The target is a DUF4087 domain-containing protein from an unclassified Burkholderia.

Target sequence: MKIARTRCAMWVLGAALALTTAAEAAAAPVKRCGWLENPTPANWWLVDKDGSWTLSTMGNEPVPGLDEMPDMSTQGWVVTNAEEHGYGCACLDLEIDPHSREVTRIVAAKPLPLKRCKADKTLPAP

Starting nanobody, numbered sequentially rather than by an antibody scheme: DVQLQESGGGLVQAGGSLRLSCAASGSILSFLMTGWWRQAPGKEREFVARISAGGYTKLADSVKGRFTISIDSAENTLALQMNRLKPEDTAVYYCFAFGVRKYWGQGTQVTVSS

Folding the sequences together gives this model.
Amino acid sequence: MKIARTRCAMWVLGAALALTTAAEAAAAPVKRCGWLENPTPANWWLVDKDGSWTLSTMGNEPVPGLDEMPDMSTQGWVVTNAEEHGYGCACLDLEIDPHSREVTRIVAAKPLPLKRCKADKTLPAP
Amino acid sequence: DVQLQESGGGLVQAGGSLRLSCAASGSILSFLMTGWWRQAPGKEREFVARISAGGYTKLADSVKGRFTISIDSAENTLALQMNRLKPEDTAVYYCFAFGVRKYWGQGTQVTVSS
């Protein structure tokens, strides 16, 4: 009378759930073309087919990249006020927060001939 | 026409102080940004400091804690207070204003003797 004890070692392979936090991909910059407007001190916006995009106001820190724009006057800037305040035609590559509709960065800027915006029937008068 | 004129440059001993001023033909607060760049002999022009019309500042790492940028709205001047000057601060200092383009002054020489 001898009882053989069989030891079943059950190895429970615990699958470690790697919690990969998917970093939300930063929204790619979107090219927007329209009226670049600086009619009054420190106030800058781009007006395109989708409305106004604020780039700077007196009471707020200017959007990153605004002070890195090239000379925007080379393709026909219309002066409407002192110190060359006015408007021109441009394309800007903008990063935008989709929830707030706020411009978070200007990635690139290119002046365009005024006639490009004048011929665009989707744009308001500047 | 936008015109900028620097003043306050000169010769100073290491550890000393200078205050640069920049006068504009129009209102300093009409620009998005105003500030200072410098160029030492044989070097590229380098950023020193800038201030927005709303008072938001940025300084180069090499001058943080030694230089202060400000706008005096009553005098319509941009100022750069330079303390604890070093020989490596020797350069021509340029006022700039940023709007539809960059506008530059003629420059003022700062020389720091050891």
């Amino acid at each position: 009378m001898k009882i053989a004890r069989t030891r079943c070692a059950m190895w429970v392979l615990g699958a470690a759930l790697a919690l990969t936090t998917a970093a939300e991909a930063a929204a790619a910059p979107v090219k927007r073309c329209g009226w670049l407007e600086n009619p009054t001190p420190a106030n800058w916006w781009l007006v395109d087919k989708d409305g106004s995009w604020t780039l700077s106001t007196m009471g707020n820190e200017p959007v990153p990249g605004l002070d890195e724009m090239p000379d925007m006057s080379t393709q026909g800037w219309v002066v409407t006020n002192a110190e060359e305040h006015g408007y021109g035609c441009a394309c800007l590559d903008l990063e935008i927060d989709p929830h707030s509709r706020e411009v978070t960065r200007i990635v690139a800027a290119k002046p365009l001939p005024l006639k490009r915006c004048k011929a665009d029937k989707t744009l308001p008068a500047p | 026409d936008v015109q900028l004129q620097e003043s306050g440059g000169g010769l100073v001993q290491a550890g000393g102080s200078l205050r640069l001023s920049c006068a504009a033909s129009g209102s300093i607060l009409s620009f998005l940004m105003t500030g200072w760049w410098r160029q030492a002999p044989g070097k590229e022009r380098e950023f020193v400091a800038r201030i927005s019309a709303g008072g938001y500042t940025k300084l180069a790492d090499s001058v943080k804690g030694r230089f202060t940028i400000s706008i005096d709205s009553a005098e319509n001047t941009l100022a750069l207070q330079m303390n604890r000057l070093k020989p490596e601060d020797t350069a021509v200092y340029y006022c700039f204003a940023f709007g539809v383009r960059k506008y530059w002054g003629q420059g003022t020489q700062v020389t720091v003797s050891s």

All structures and binding outcomes here are computed predictions, not measurements.

## S52R/V100I

Binder S52 touches target P62, while V100 hydrogen-bonds to M72, backbone to backbone, and contacts target M72, S73, W77 and E84. Does S52R/V100I bind better or worse than the reference, the best design so far?

Far worse, by prediction. No reliable pose emerges, and either larger side chain could be responsible.

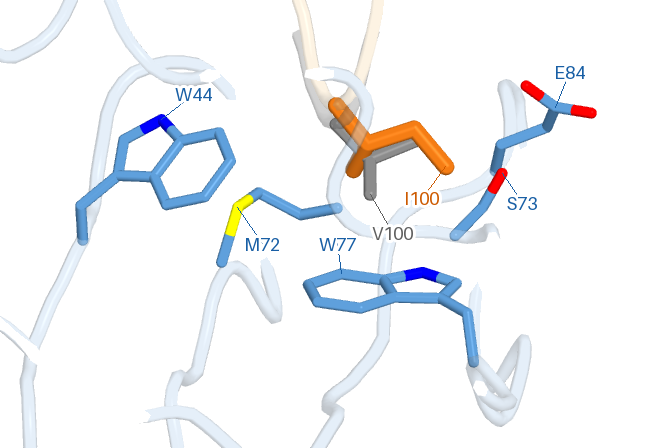
V100I near target M72, S73, W77 and E84, with the old side chain gray, the new one orange and target residues blue. Here and below, any dashes link polar atoms that lie close in one sampled model; the discussion ignores those that don't recur across predictions.

## R50K/Y56K

Binder R50 forms a salt bridge with target D67, and Y56 lies against target N60 and E61. Does R50K/Y56K compromise binding?

No, it is predicted to match the reference, which stays. K50 keeps the bridge and K56 touches only E61. Lysine plausibly suits both acidic neighbors.

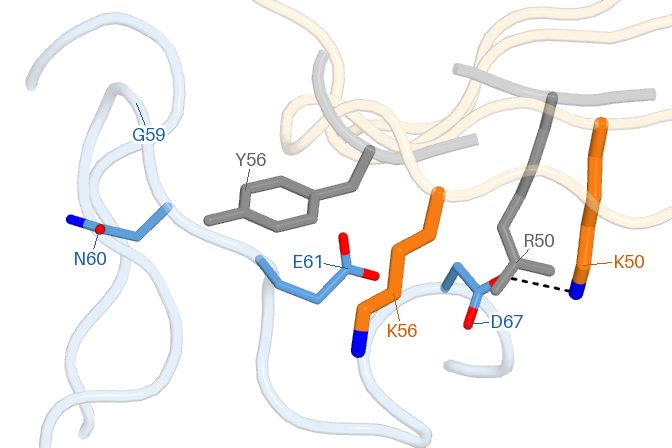
R50K/Y56K with target N60, E61 and D67.

## S52D/Y56F

Binder S52 meets target P62, and Y56 meets N60 and E61. Would S52D/Y56F improve on the reference?

No, it is a predicted setback. The same contacts persist, so they do not explain it. An aspartate near target E61, or the missing tyrosine hydroxyl, may be unfavorable.

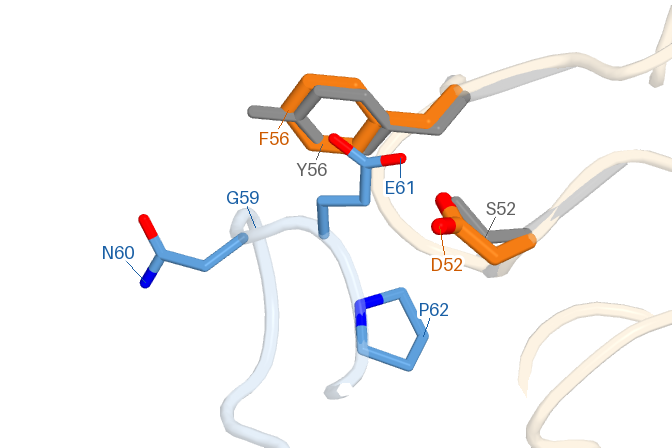
S52D/Y56F with target N60, E61 and P62.

## V100Y

Binder V100 nestles among target M72, S73, W77 and E84. Is V100Y beneficial?

No, it is predicted to be detrimental. Tyrosine keeps the backbone bond and adds a hydrogen bond to E84, but no longer packs against M72. The ring probably fits less well than valine.

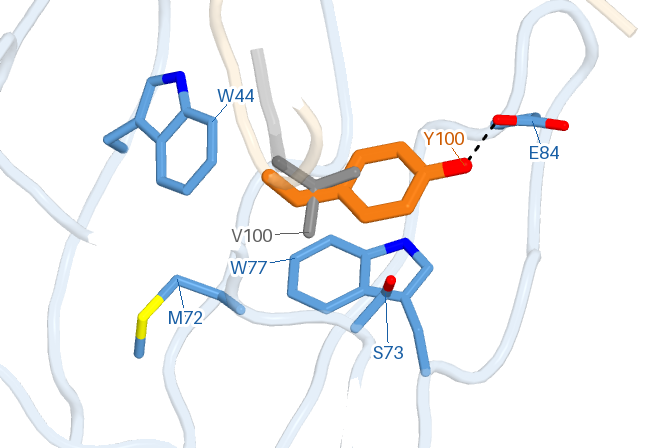
V100Y with target M72, S73, W77 and E84.

## Y56K

Binder Y56 rests against target N60 and E61. How does Y56K alone look?

Unremarkable, with predicted binding about unchanged. K56 touches E61, and binder S52 gains a hydrogen bond to it. The binder's R50 salt bridge and S30 hydrogen bond disappear, suggesting that neither is indispensable.

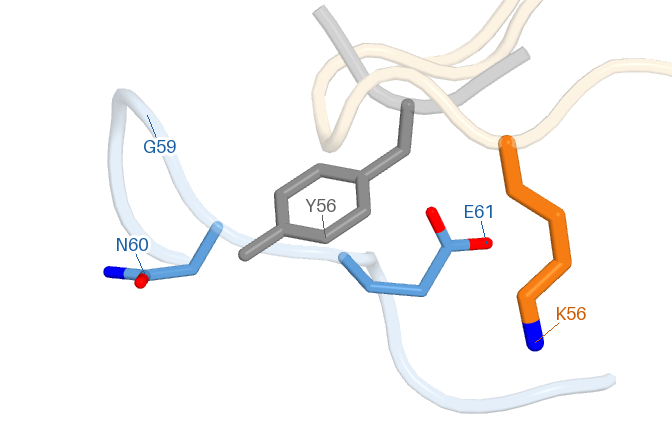
Y56K with target G59, N60 and E61.

## S52R/G99S

Binder S52 contacts target P62, and G99 only grazes target W44. Is it true that S52R/G99S impairs recognition?

True, and severely in the prediction, which finds no dependable pose. Both variants containing S52R behave this way, so arginine may be too bulky there, though neither isolates it.

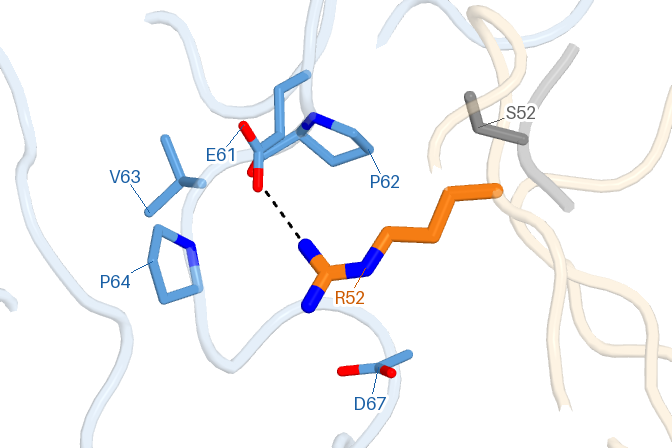
S52R with target E61, P62 and D67.

## S30T/Y103N

Binder S30 makes a backbone hydrogen bond with target H85, and Y103 hydrogen-bonds to target E84. Does S30T/Y103N bind better or worse?

Worse; predicted binding drops. T30 instead touches target P41 and bonds to E83, while N103 has no stable partner. Asparagine is probably too short to reach E84, but either change could carry the cost.

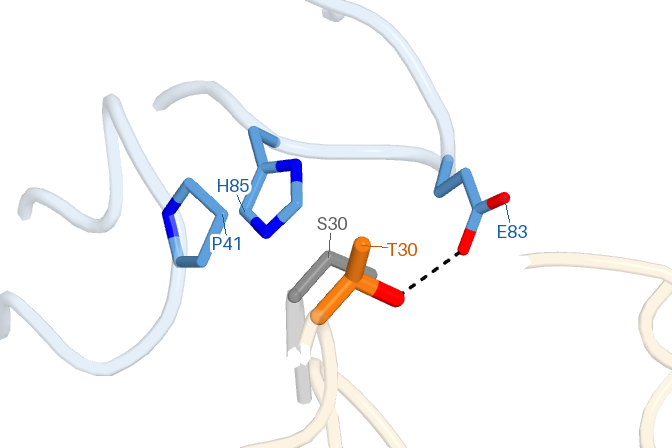
S30T with target P41, E83 and H85.

## S30N/Y56R

Binder S30 bonds to target H85, and Y56 touches target N60 and E61. Does S30N/Y56R compromise binding?

Yes, predicted binding falls sharply, and the pose is too uncertain to explain why. Since lysine is tolerated at 56, positive charge alone is an unlikely cause.

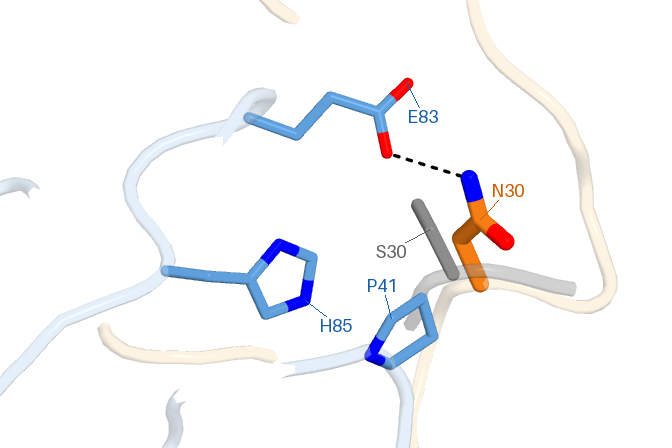
S30N with target P41, E83 and H85.

## G99Y

Binder G99 just brushes target W44. Would G99Y be an improvement?

No, a predicted setback. Tyrosine contacts target E83, E84 and H85 and bonds to the E83 backbone, but binder S30 loses its bond to H85. A neutral ring may be a poor match for this acidic loop.

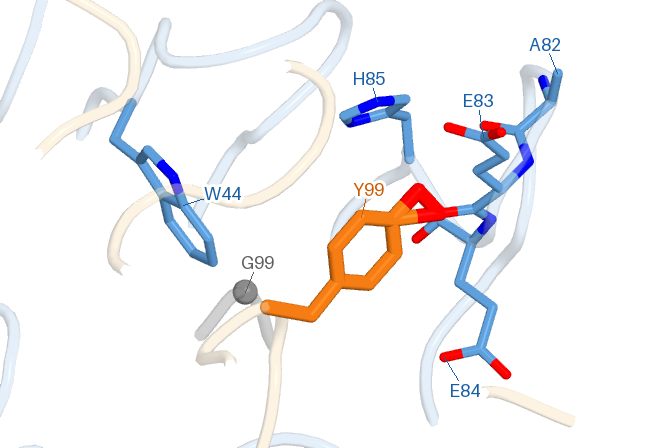
G99Y with target E83, E84 and H85.

## V100M

Binder V100 sits against target M72, S73, W77 and E84. Is V100M beneficial?

No, it is detrimental in the prediction. Like tyrosine, methionine keeps the backbone bond but loses the packing against M72. The site seems to prefer a compact side chain.

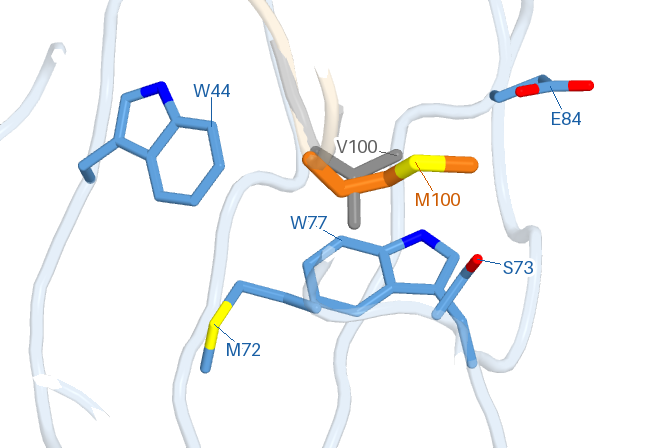
V100M with target M72, S73, W77 and E84.

## G99R

Binder G99 has no side chain and scarcely meets target W44. How does G99R look?

Promising: predicted binding improves, and this variant becomes the reference. Arginine bonds to the target E83 backbone, lies against E83 and E84, and forms a salt bridge with E84. Binder R101 also gains a bridge to target D71 and a hydrogen bond to S73. Tyrosine reaches the same loop without benefit, so charge is the likely difference.

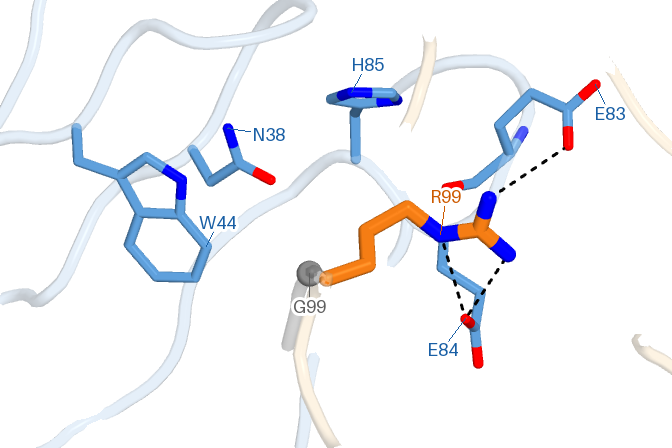
G99R with target E83, E84 and H85.

## L32V/R99F

Binder L32 contacts target W44, P62 and L66, while R99 engages E83 and E84. Is it true that L32V/R99F impairs recognition?

True; the predicted loss is large, with no trustworthy pose. The variant shortens a hydrophobic contact and removes a favorable charge, and either could matter.

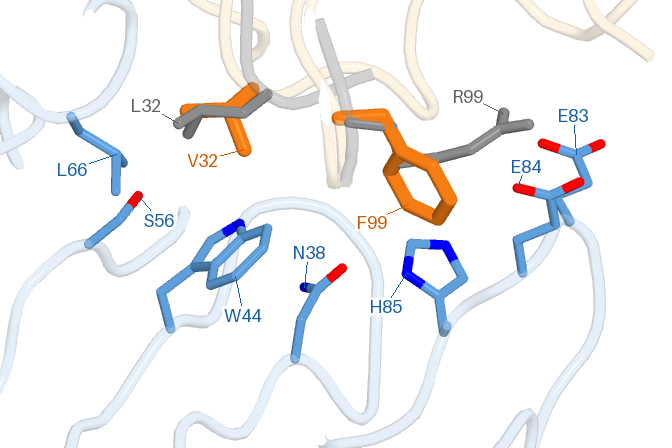
L32V/R99F with target W44, L66, E83 and E84.

## V100P

Binder V100 contacts target M72, S73, W77 and E84. Does V100P bind better or worse?

Far worse, by prediction. Proline retains a backbone bond to M72 but packs only against W77, and binder F98 loses target L66 and D67. The rigid ring probably distorts the CDR3 loop.

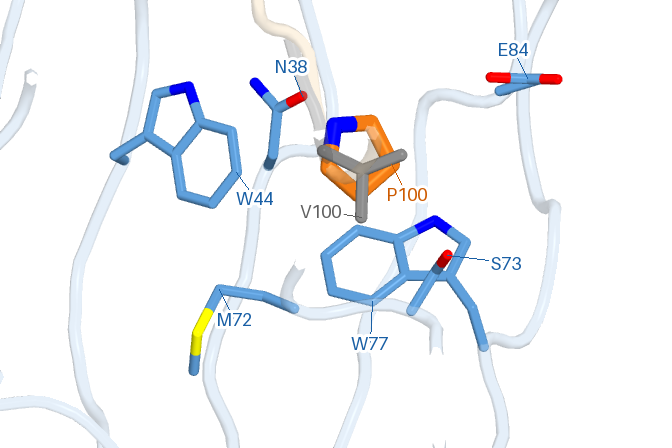
V100P with target M72, S73, W77 and E84.

## L29I

Binder L29 makes only glancing contact with target P41. Does L29I compromise binding?

No, it is predicted to match the reference and is not kept. Isoleucine is just as peripheral, which probably explains the indifference, although binder L32 loses contact with target W44.

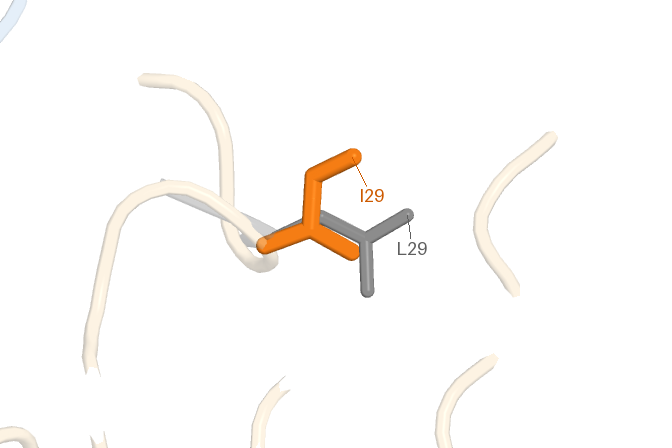
L29I, with no target residue close enough to draw.

## F98R/K102R

Binder F98 lies against target L66, D67 and M69, and K102 hardly reaches D67. Would F98R/K102R improve on the reference?

Yes, it is a predicted improvement and becomes the reference. R98 touches D67 and M69 and hydrogen-bonds to the backbones of target M69 and P70, while R102 bonds to the D67 backbone. Arginine's several donors likely suit these backbone carbonyls, though the two changes cannot be credited separately.

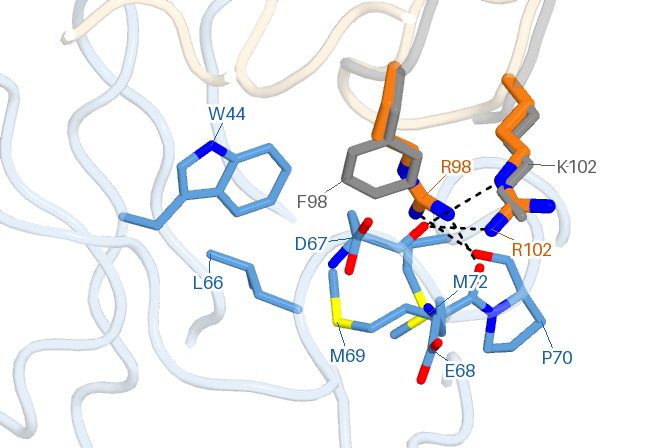
F98R/K102R with target L66, D67, M69 and P70.

## M33Y/F96S

Binder M33 touches target D67, and F96 has no lasting target contact. Is M33Y/F96S beneficial?

Yes, it is predicted to be, and both changes carry forward. Y33 spans target P62 and D67, while S96 stays off the interface. Binder R50 gains a salt bridge to target E68, and R98 a bond to the D67 backbone. A ring against proline is a plausible gain, but S96 could contribute indirectly.

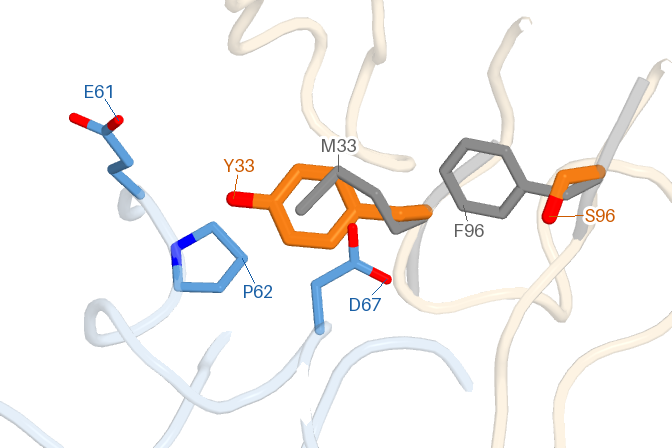
M33Y/F96S with target E61, P62 and D67.

## A53G/R99Y

Binder A53 touches target M58, and R99 now forms salt bridges with both target E83 and E84. How does A53G/R99Y look?

Poor; predicted binding deteriorates. G53 loses M58, and Y99 touches E83 and H85 without bridging either acid. This fits a preference for arginine at 99, although the lost methyl at 53 may also count.

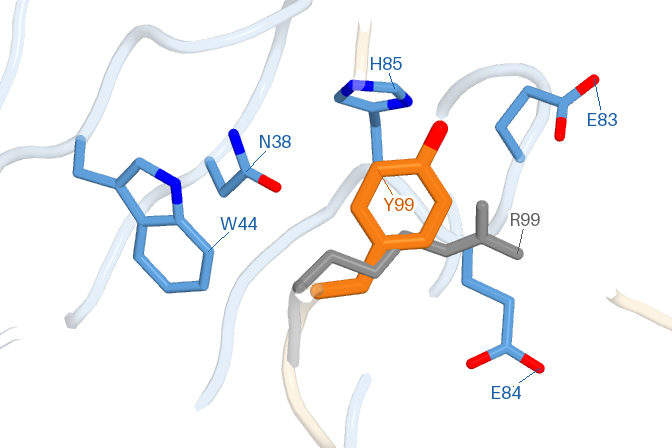
R99Y with target E83, E84 and H85.

## S30N/G54L

Binder S30 contacts target E83 and bonds to H85, while G54 skims target M58. Is it true that S30N/G54L impairs recognition?

True, according to the prediction. N30 trades the H85 bond for one to E83 and touches P41. L54 reaches target M58 and G59, but binder S52 and A53 lose their contacts, so leucine may displace CDR2. Neither change is isolated.

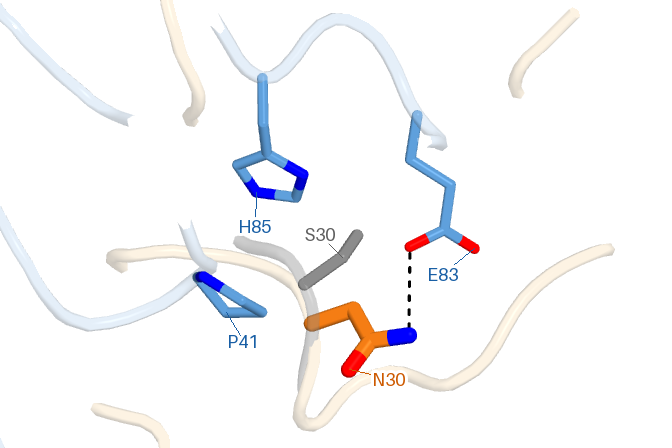
S30N with target P41, E83 and H85.

## The resulting design

The best design carries M33Y/F96S/F98R/G99R/K102R. It is predicted to bind far better than the start, with a confidently modelled interface.

Its sequence: DVQLQESGGGLVQAGGSLRLSCAASGSILSFLYTGWWRQAPGKEREFVARISAGGYTKLADSVKGRFTISIDSAENTLALQMNRLKPEDTAVYYCSARRVRRYWGQGTQVTVSS

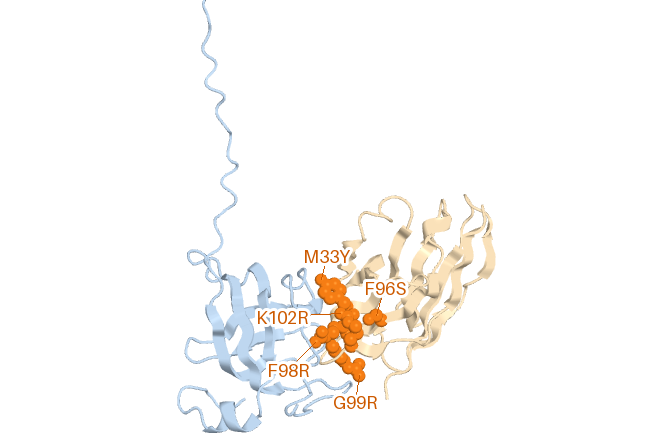
The final complex, with the target pale blue, the binder pale orange and side chains that differ from the start as orange spheres.

## What the target wants

The predictions favor a positively charged CDR3 that supplies hydrogen-bond donors to an acidic surface. Binder R99 pairs with target E83 and E84, supported at E84 by R101 and Y103. Binder R98 and R102 bond to the target backbone at D67, M69 and P70, while R50 pairs with D67 and E68. Among these charges, binder position 100 favors valine, seated against target M72 and W77.

Elsewhere, the favored design uses binder L32 and Y33 to cover target P62, L66 and D67, and keeps small residues at 30 and 52 to 54. Binder positions 29, 50 and 56 show some tolerance, accepting isoleucine, lysine and lysine respectively.

The predictions argue against aromatic rings at 99 and against tyrosine, methionine or proline at 100. Replacing S30 or S52 also looks unfavorable, though those changes appear only in pairs. Extra contacts alone do not ensure better predicted binding, because charge and shape must also fit.